Much of this site on the small ribosomal subunit protein uS8, from a Chlamydiota bacterium, is greasy helix surface, with a glutamate, a lysine and an arginine alongside. An antibody has to cover the hydrocarbon while leaving those charges water or a polar partner. All structures and binding effects here were computed, not measured, and may be mistaken.

Target: MTVSDPIADLIVRIKNGIAAEHKYVDCPLSKQKVAILAVLKELGFINDYVVNEELRLVRVYLRYAAKLFVVSHDARSPCLS

Starting antibody Fv: VH: DVQLQESGPGLVKPSQSLSLTCTVTGYSISSGGLLNWIRQFPGNKLEWMGYITFNDLTAYNPSLKSRISITRDTSKNQFFLQLNSVTTEDTATYYCAITTRYPHYWGQGTLVTVSA VL: DIVLTQSPTIMSVSPGEKVTLTCSASSSLIFSTMYWYQQKPGSSPKVWIYSTSNLASGVPARFSGSGSGTSYSLTISSMEAEDAASYFCLQAALLSFTFGGGTKLELK

Predicted starting complex, target first:
Amino acid sequence: MTVSDPIADLIVRIKNGIAAEHKYVDCPLSKQKVAILAVLKELGFINDYVVNEELRLVRVYLRYAAKLFVVSHDARSPCLS
Amino acid sequence: DVQLQESGPGLVKPSQSLSLTCTVTGYSISSGGLLNWIRQFPGNKLEWMGYITFNDLTAYNPSLKSRISITRDTSKNQFFLQLNSVTTEDTATYYCAITTRYPHYWGQGTLVTVSA
Amino acid sequence: DIVLTQSPTIMSVSPGEKVTLTCSASSSLIFSTMYWYQQKPGSSPKVWIYSTSNLASGVPARFSGSGSGTSYSLTISSMEAEDAASYFCLQAALLSFTFGGGTKLELK
Repeated sequence: MTVSDPIADLIVRIKNGIAAEHKYVDCPLSKQKVAILAVLKELGFINDYVVNEELRLVRVYLRYAAKLFVVSHDARSPCLS
Repeated sequence: DVQLQESGPGLVKPSQSLSLTCTVTGYSISSGGLLNWIRQFPGNKLEWMGYITFNDLTAYNPSLKSRISITRDTSKNQFFLQLNSVTTEDTATYYCAITTRYPHYWGQGTLVTVSA
Repeated sequence: DIVLTQSPTIMSVSPGEKVTLTCSASSSLIFSTMYWYQQKPGSSPKVWIYSTSNLASGVPARFSGSGSGTSYSLTISSMEAEDAASYFCLQAALLSFTFGGGTKLELK
């Protein structure tokens, strides 16, 4: 498969956001990135993406596997299931 | 009800181009999904050849990338395979398929034989 | 460049026996998931398991899928005659797909 440099940049930003447990990451807007994000959404690798033309960015909403909610002590947030 | 139907010549001579059409009913190829071509060789090995997406992104198997082209025509709800410079090793059953995370829709396949 | 290895190429199993089919990936990539297809002679492949462990519609409950990283399996808890078929794993990784070589499951 032929993969361009914009794909590598996008993947790194998403990987870093997942490692930091962010809800989303922002990327500079480009038509190629939007096309790639549409495929990632279609295959279920991300939850969604939203284009902001005014700020020239695209916001990528990251997907995490559903977590079993476990409250064993005060160290955990109950906010997402 | 989603249906995919492969069509094209069943016999192609070496060094010529193989051209196939996938005609899709019950699903709009412009609304979603990856529009794939997959082939199955004698002996049952499957090979993903490539796809074009609903938004015109293409991806090809590196082993074919110099010889393959996948295109679509949304007005006819069709997508196409062109494989150039064929040899007898390209003899296979060719499938078109539309894939998302789930479900996957497959055509019934068309046998293409490459022989002199 | 990902290679999927399915071993053995042919497996013969008596009715009622537990069956485990394996699929090994040459590497583990971000944005990858595993599918399993069942194919009977004269028919196109049918997705049997998607996203590693989810059964496709109509697949009997005796089937299950599991795995992570580079090691994946499809299990049949009790072999039935109708389960004789070829099984292929497929990895969807980033923007590409790769098929395993397949295992033909036969009834003894």

Numbering runs sequentially along each chain, not by an antibody scheme. Each round was made from, and compared with, the best design so far, called the template.

## Round 1: light-chain 31 and 32

Light-chain F31S and S32D, both in CDR-L1, were predicted to impair binding. F31 had covered target I11, I14, L40 and F45, whereas serine made no lasting contact. Position 32 went from brushing target F45 to brushing R63. Uncovering the hydrophobic patch was the likely cost, though the swaps were not separated.

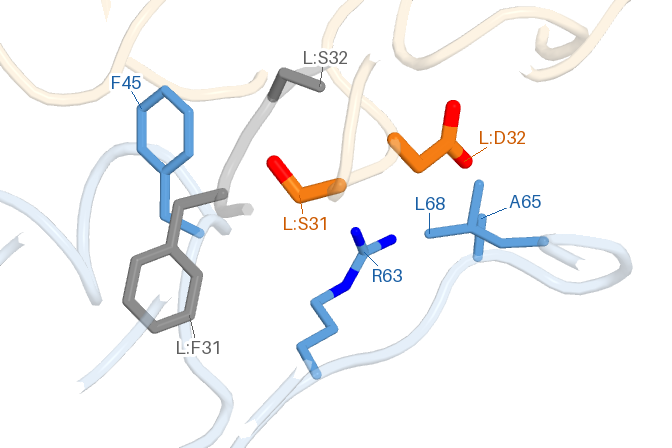
Light-chain F31S and S32D near target F45 and R63, with the old binder laid onto the new pose; old side chains are gray, new ones orange and target residues blue. Here and below, any dashes link polar atoms that lie close in one sampled model; some don't hold up in repeat predictions, and the text doesn't count them.

## Round 2: heavy-chain 33 and 101

Heavy-chain G33E with R101F was predicted to impair binding severely. G33 in CDR-H1 and R101 in CDR-H3 had both hydrogen-bonded to target E42 through their backbones. The variant could not be placed reliably, so repulsion between the new glutamate and E42 was only a plausible explanation.

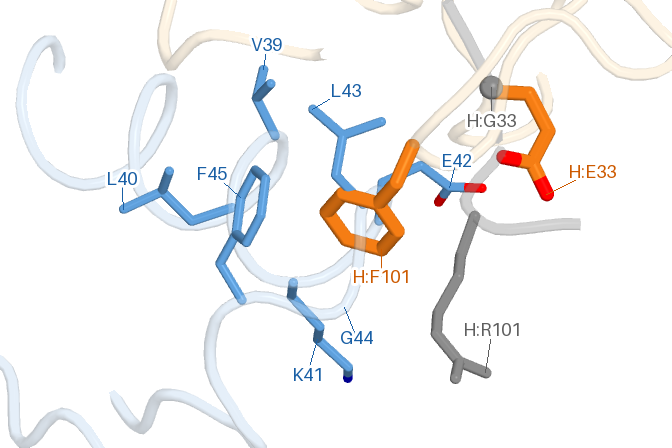
Heavy-chain G33E and R101F, laid onto the earlier pose, near target E42, L43 and G44.

## Round 3: heavy-chain 33, light-chain 97

Pairing heavy-chain G33R with light-chain F97Y was predicted to impair binding. Arginine might have complemented target E42, and tyrosine added only a hydroxyl to the CDR-L3 ring resting against target L43. With the pose uncertain, neither swap could be blamed individually.

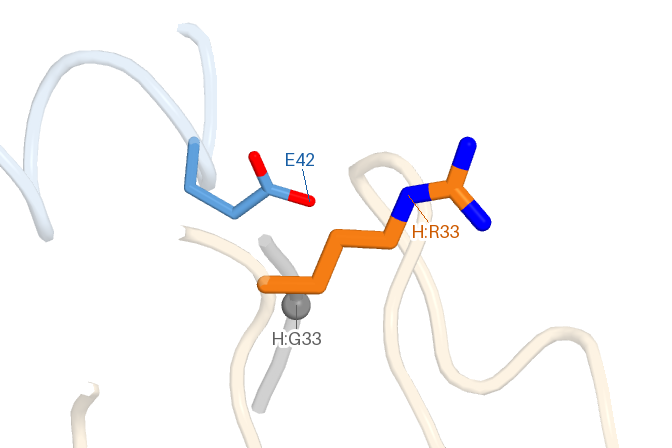
Heavy-chain G33R beside target E42.

## Round 4: heavy-chain 33, light-chain 32

Heavy-chain G33N and light-chain S32N were predicted to impair binding. Asparagine 33 only grazed target E42, where glycine had made a hydrogen bond, and asparagine 32 lost a faint contact with target F45. The pose shifted, and heavy-chain R101 traded its backbone bond with target E42 for a bond to the L43 backbone. Room beside E42 may have been limited.

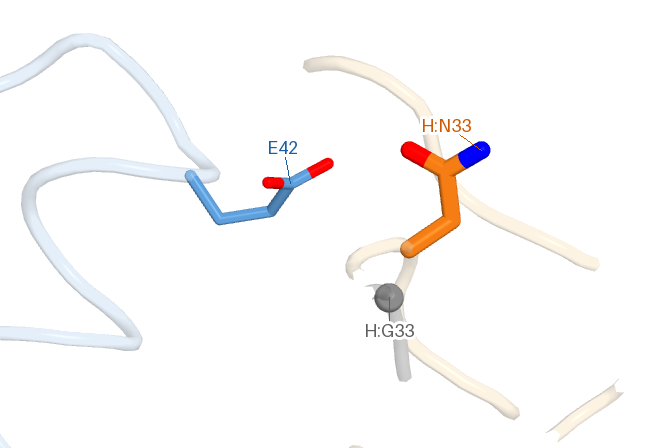
Heavy-chain G33N next to target E42.

## Round 5: heavy-chain 54 and 100

With heavy-chain F54W and T100N, the changes were predicted to impair binding. F54 in CDR-H2 had lain against target A38 and E42, and T100 in CDR-H3 against E42. The larger ring may have crowded the helix, but the pose was too uncertain to tell.

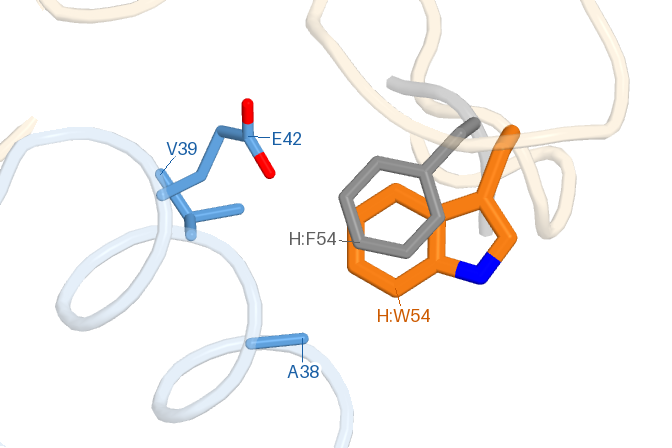
Heavy-chain F54W, laid onto the earlier pose, with target A38, V39 and E42.

## Round 6: heavy-chain 99, light-chain 94

Heavy-chain T99F and light-chain L94F were predicted to improve binding. In CDR-L3, leucine 94 had reached only target I11, while phenylalanine spread across I7, I11, I36 and L40. That broader hydrophobic cover probably helped, although heavy-chain F99 also began to graze target E42 and heavy-chain L34 settled against it. Both swaps entered the template.

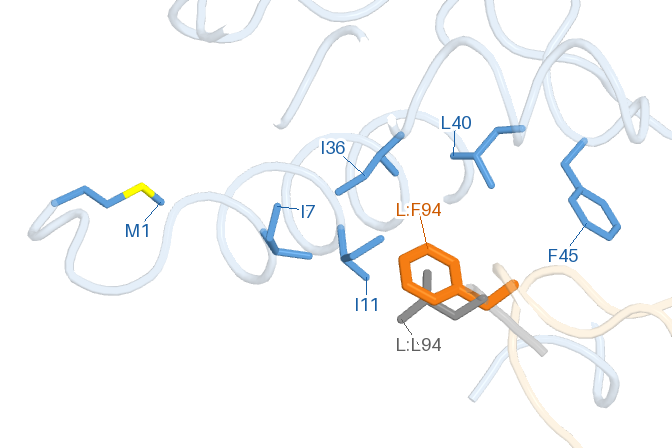
Light-chain L94F among target I7, I11, I36 and L40.

## Round 7: light-chain 31 and 97

The light-chain pair F31W and F97L was predicted to impair binding. Tryptophan kept target I14, L40 and F45 and added I11, but leucine 97 hardly reached target L43, and the pose moved. Thinner cover of L43 may have outweighed the added contact.

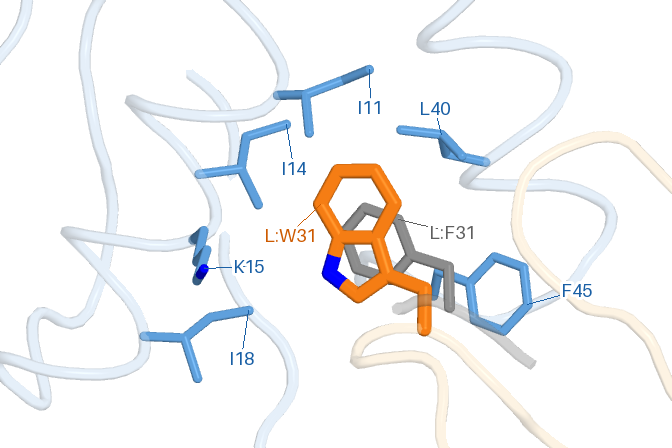
Light-chain F31W against target I11, I14, L40 and F45.

## Round 8: light-chain 31 and 33

Light-chain F31W, this time with T33F, was predicted to leave binding about the same. Tryptophan added target I18, and phenylalanine 33 extended from target F45 to R63, Y64 and A65, while heavy-chain L34 lost E42. Tryptophan thus seemed tolerable in this pairing, but more contact brought no clear gain, and the template stayed.

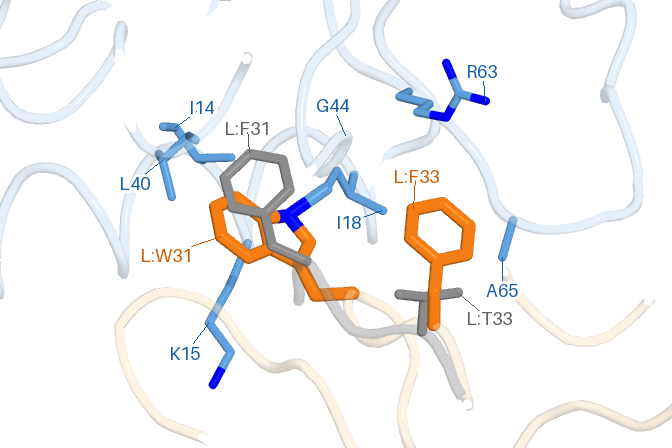
Light-chain F31W and T33F near target I14, I18, L40 and R63, with the old binder laid onto the new pose.

## Round 9: heavy-chain 51 and 101

Heavy-chain Y51H and R101L were predicted to make little difference to binding. Histidine lost tyrosine's slight contact with target V39. Leucine removed a positive charge near target R63 while preserving the backbone bond to E42 and the contacts with L43 and G44. Those interactions evidently did not require arginine. Neither swap was kept.

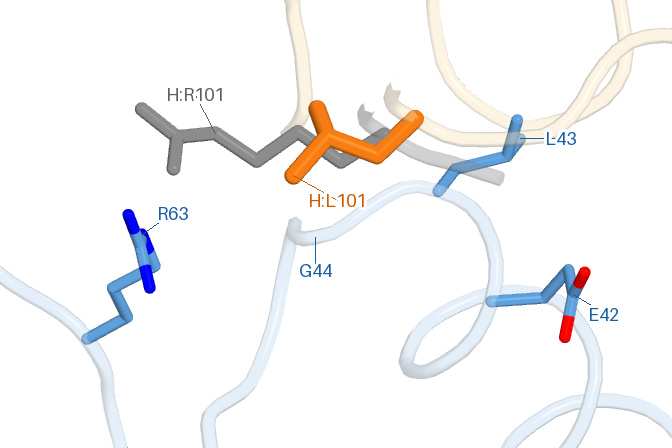
Heavy-chain R101L with target E42, L43, G44 and R63.

## Round 10: heavy-chain 33 and 51

Together, heavy-chain G33H and Y51F were predicted to impair binding. Histidine still hydrogen-bonded to target E42, and phenylalanine sat more firmly on target V39, so the contacts did not explain the loss. Every replacement of G33 had now appeared in a poorer design, though always with another swap.

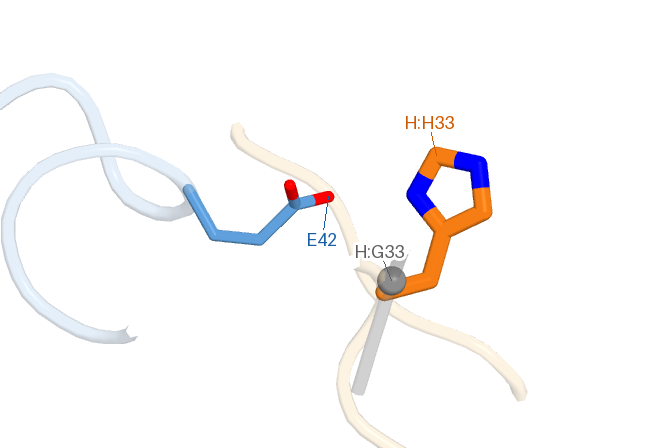
Heavy-chain G33H near target E42.

## Round 11: heavy-chain 54, light-chain 94

Heavy-chain F54P and the light-chain reversion F94L were predicted to impair binding. Proline gave up target A38 and E42, and leucine lost target I36. As the pose shifted, heavy-chain L57 also left target I36 and light-chain I30 left K15. Removing both rings seemed to loosen the wider interface.

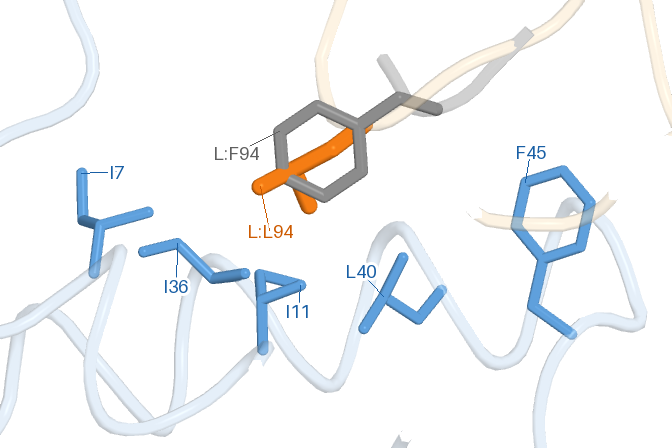
Light-chain F94L beside target I7, I11, I36 and L40.

## Round 12: heavy-chain 57 and 100

Heavy-chain L57F combined with T100S was predicted to improve binding. In CDR-H2, phenylalanine retained target A35 and I36 and added V39, which heavy-chain Y51 now also pressed against. Serine nestled against target E42, where threonine had by then only brushed E42 and L43. A closer fit along the helix could have come from either swap, and both were carried forward.

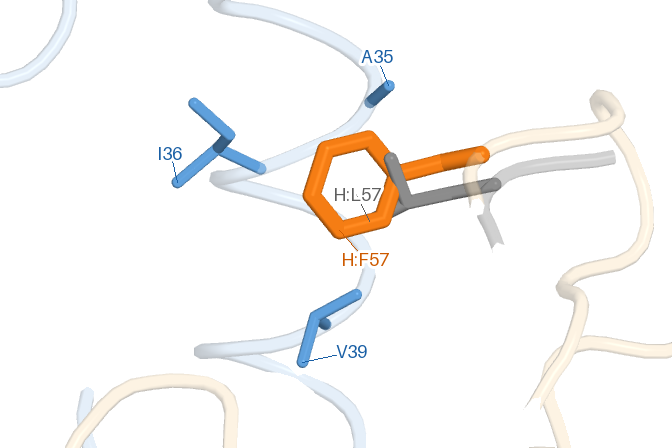
Heavy-chain L57F over target A35, I36 and V39.

## Round 13: heavy-chain 100, light-chain 31

Heavy-chain S100E and light-chain F31L were predicted to impair binding sharply. Glutamate stayed against target E42, bringing like charges together. Leucine kept target I14 and F45 but lost L40 and F69, and the pose shifted. Repulsion and reduced hydrophobic cover could both have contributed.

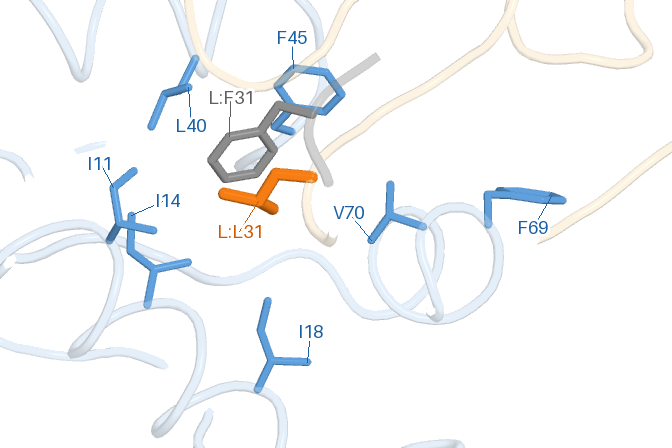
Light-chain F31L near target I14, L40, F45 and F69.

## Round 14: heavy-chain 100, light-chain 94

Reverting with heavy-chain S100T and light-chain F94L was predicted to impair binding. Threonine only skimmed target E42, and leucine retained I11 while losing I7, I36 and L40. Light-chain F31 also moved from target L40 toward I18. As in round 11, the result was consistent with a useful ring at 94.

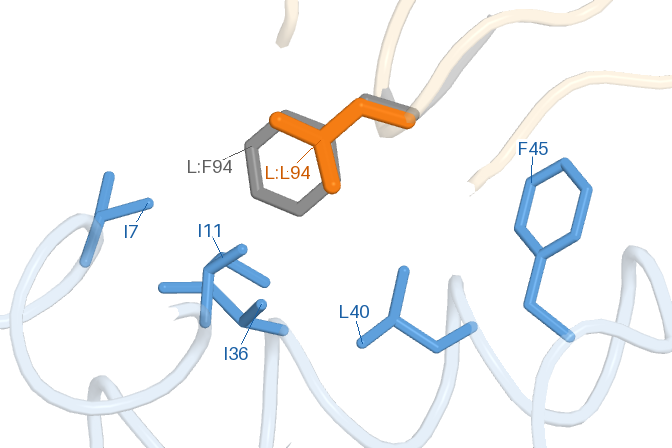
Light-chain F94L with target I7, I11, I36, L40 and F45.

## Round 15: heavy-chain 55, light-chain 96

Heavy-chain N55S and light-chain S96L were predicted to improve binding. Position 55 in CDR-H2 only brushed target A35 before and after, and position 96 in CDR-L3 had no stable target contact in either form. The contacts left the gain unexplained. Both swaps joined the template.

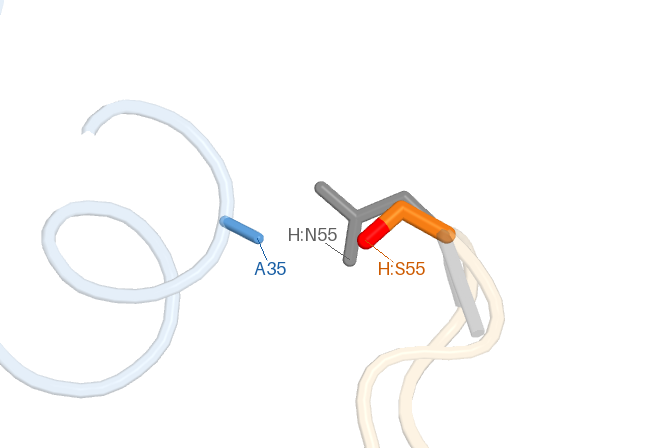
Heavy-chain N55S beside target A35.

## Round 16: heavy-chain 101, light-chain 30

The combination of heavy-chain R101D and light-chain I30R was predicted to impair binding greatly. Aspartate kept the backbone bond to target E42 and the L43 contact, and removed the like charge near R63. Isoleucine 30 had rested against target K15, whereas arginine merely grazed K15, I11, F69 and V71 in a shifted pose. Arginine beside lysine, or aspartate beside greasy L43, may have been costly.

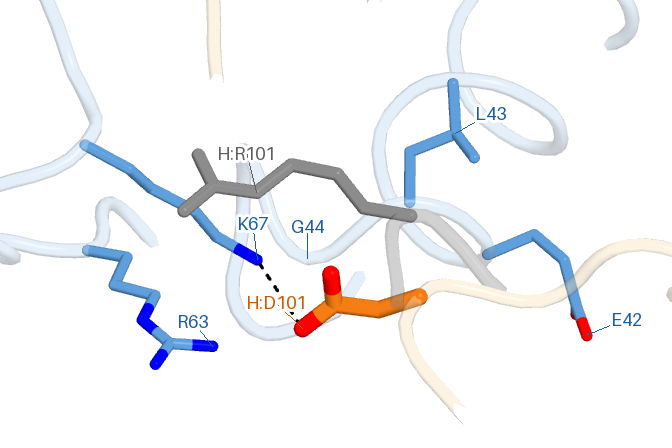
Heavy-chain R101D near target E42, L43 and R63.

## Round 17: heavy-chain 32, light-chain 32

Heavy-chain G32L with light-chain S32G was predicted to impair binding by a wide margin. Leucine lay against target A38 and E42, where glycine had only grazed E42, while the light-chain position moved from brushing target F45 to brushing A65. The pose shifted. Altered loop shape was a possible cause, since glycine permits unusual backbone angles, but the contacts did not settle it.

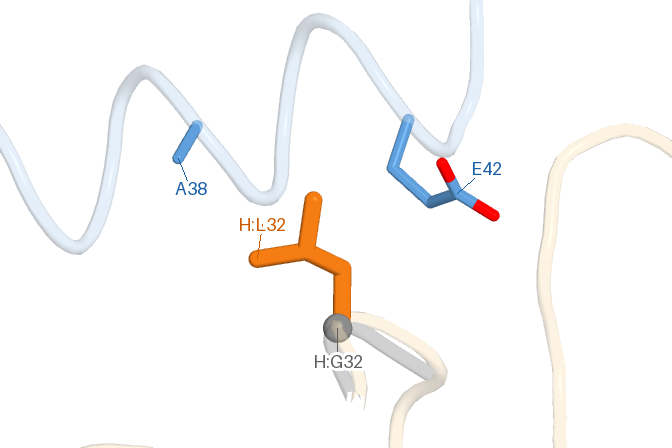
Heavy-chain G32L by target A38 and E42, with the old binder laid onto the new pose.

## Round 18: heavy-chain 30 and 32

Heavy-chain S30T and G32R, both in CDR-H1, were predicted to leave binding essentially unchanged. Position 30 stayed clear of the target, and arginine hydrogen-bonded to target Y49. Bulk at heavy-chain 32 therefore could not alone explain round 17. Neither swap was adopted.

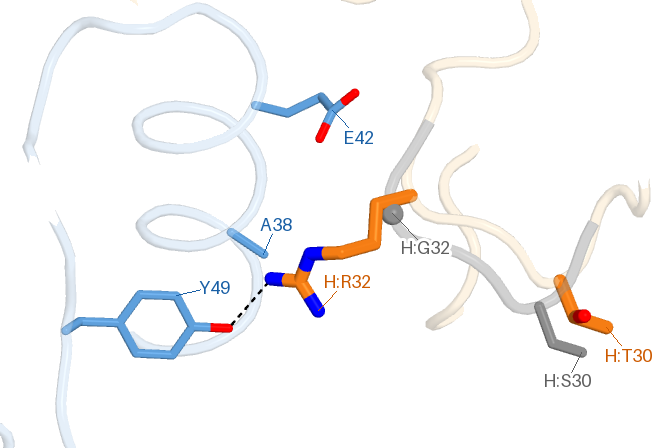
Heavy-chain G32R and S30T near target A38, E42 and Y49.

## What the predictions favored

The best design came from round 15 and carried heavy-chain N55S, L57F, T99F and T100S with light-chain L94F and S96L. It was predicted to bind far better than the start, with a confidently modelled interface.

Final design: VH: DVQLQESGPGLVKPSQSLSLTCTVTGYSISSGGLLNWIRQFPGNKLEWMGYITFSDFTAYNPSLKSRISITRDTSKNQFFLQLNSVTTEDTATYYCAIFSRYPHYWGQGTLVTVSA VL: DIVLTQSPTIMSVSPGEKVTLTCSASSSLIFSTMYWYQQKPGSSPKVWIYSTSNLASGVPARFSGSGSGTSYSLTISSMEAEDAASYFCLQAAFLLFTFGGGTKLELK

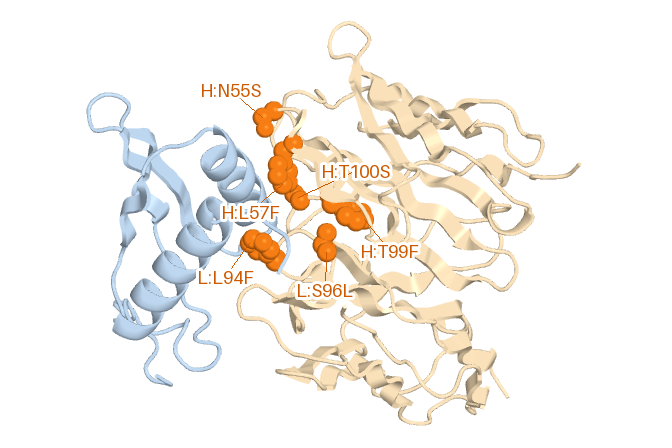
The final complex, with the target pale blue, the binder pale orange and side chains that differ from the start as orange spheres.

Because swaps came in pairs, individual preferences remained inferences. The predictions favored aromatic cover of the hydrophobic surface: light-chain F94 on target I7, I11, I36 and L40, light-chain F31 on I14, L40 and F45, and light-chain F97 on L43. Heavy-chain F57 covered target A35, I36 and V39, with F54 on A38. Nonpolar heavy-chain L34 and light-chain L95 also met target V39, and light-chain I30 met K15.

Around target E42, the predictions favored small residues, glycine at heavy-chain 33 and serine at 100, plus a backbone hydrogen bond from heavy-chain 101, where arginine or leucine served. They argued against acids near target E42, arginine beside K15, and shrinking the rings at light-chain 31, 94 and 97 or heavy-chain 54.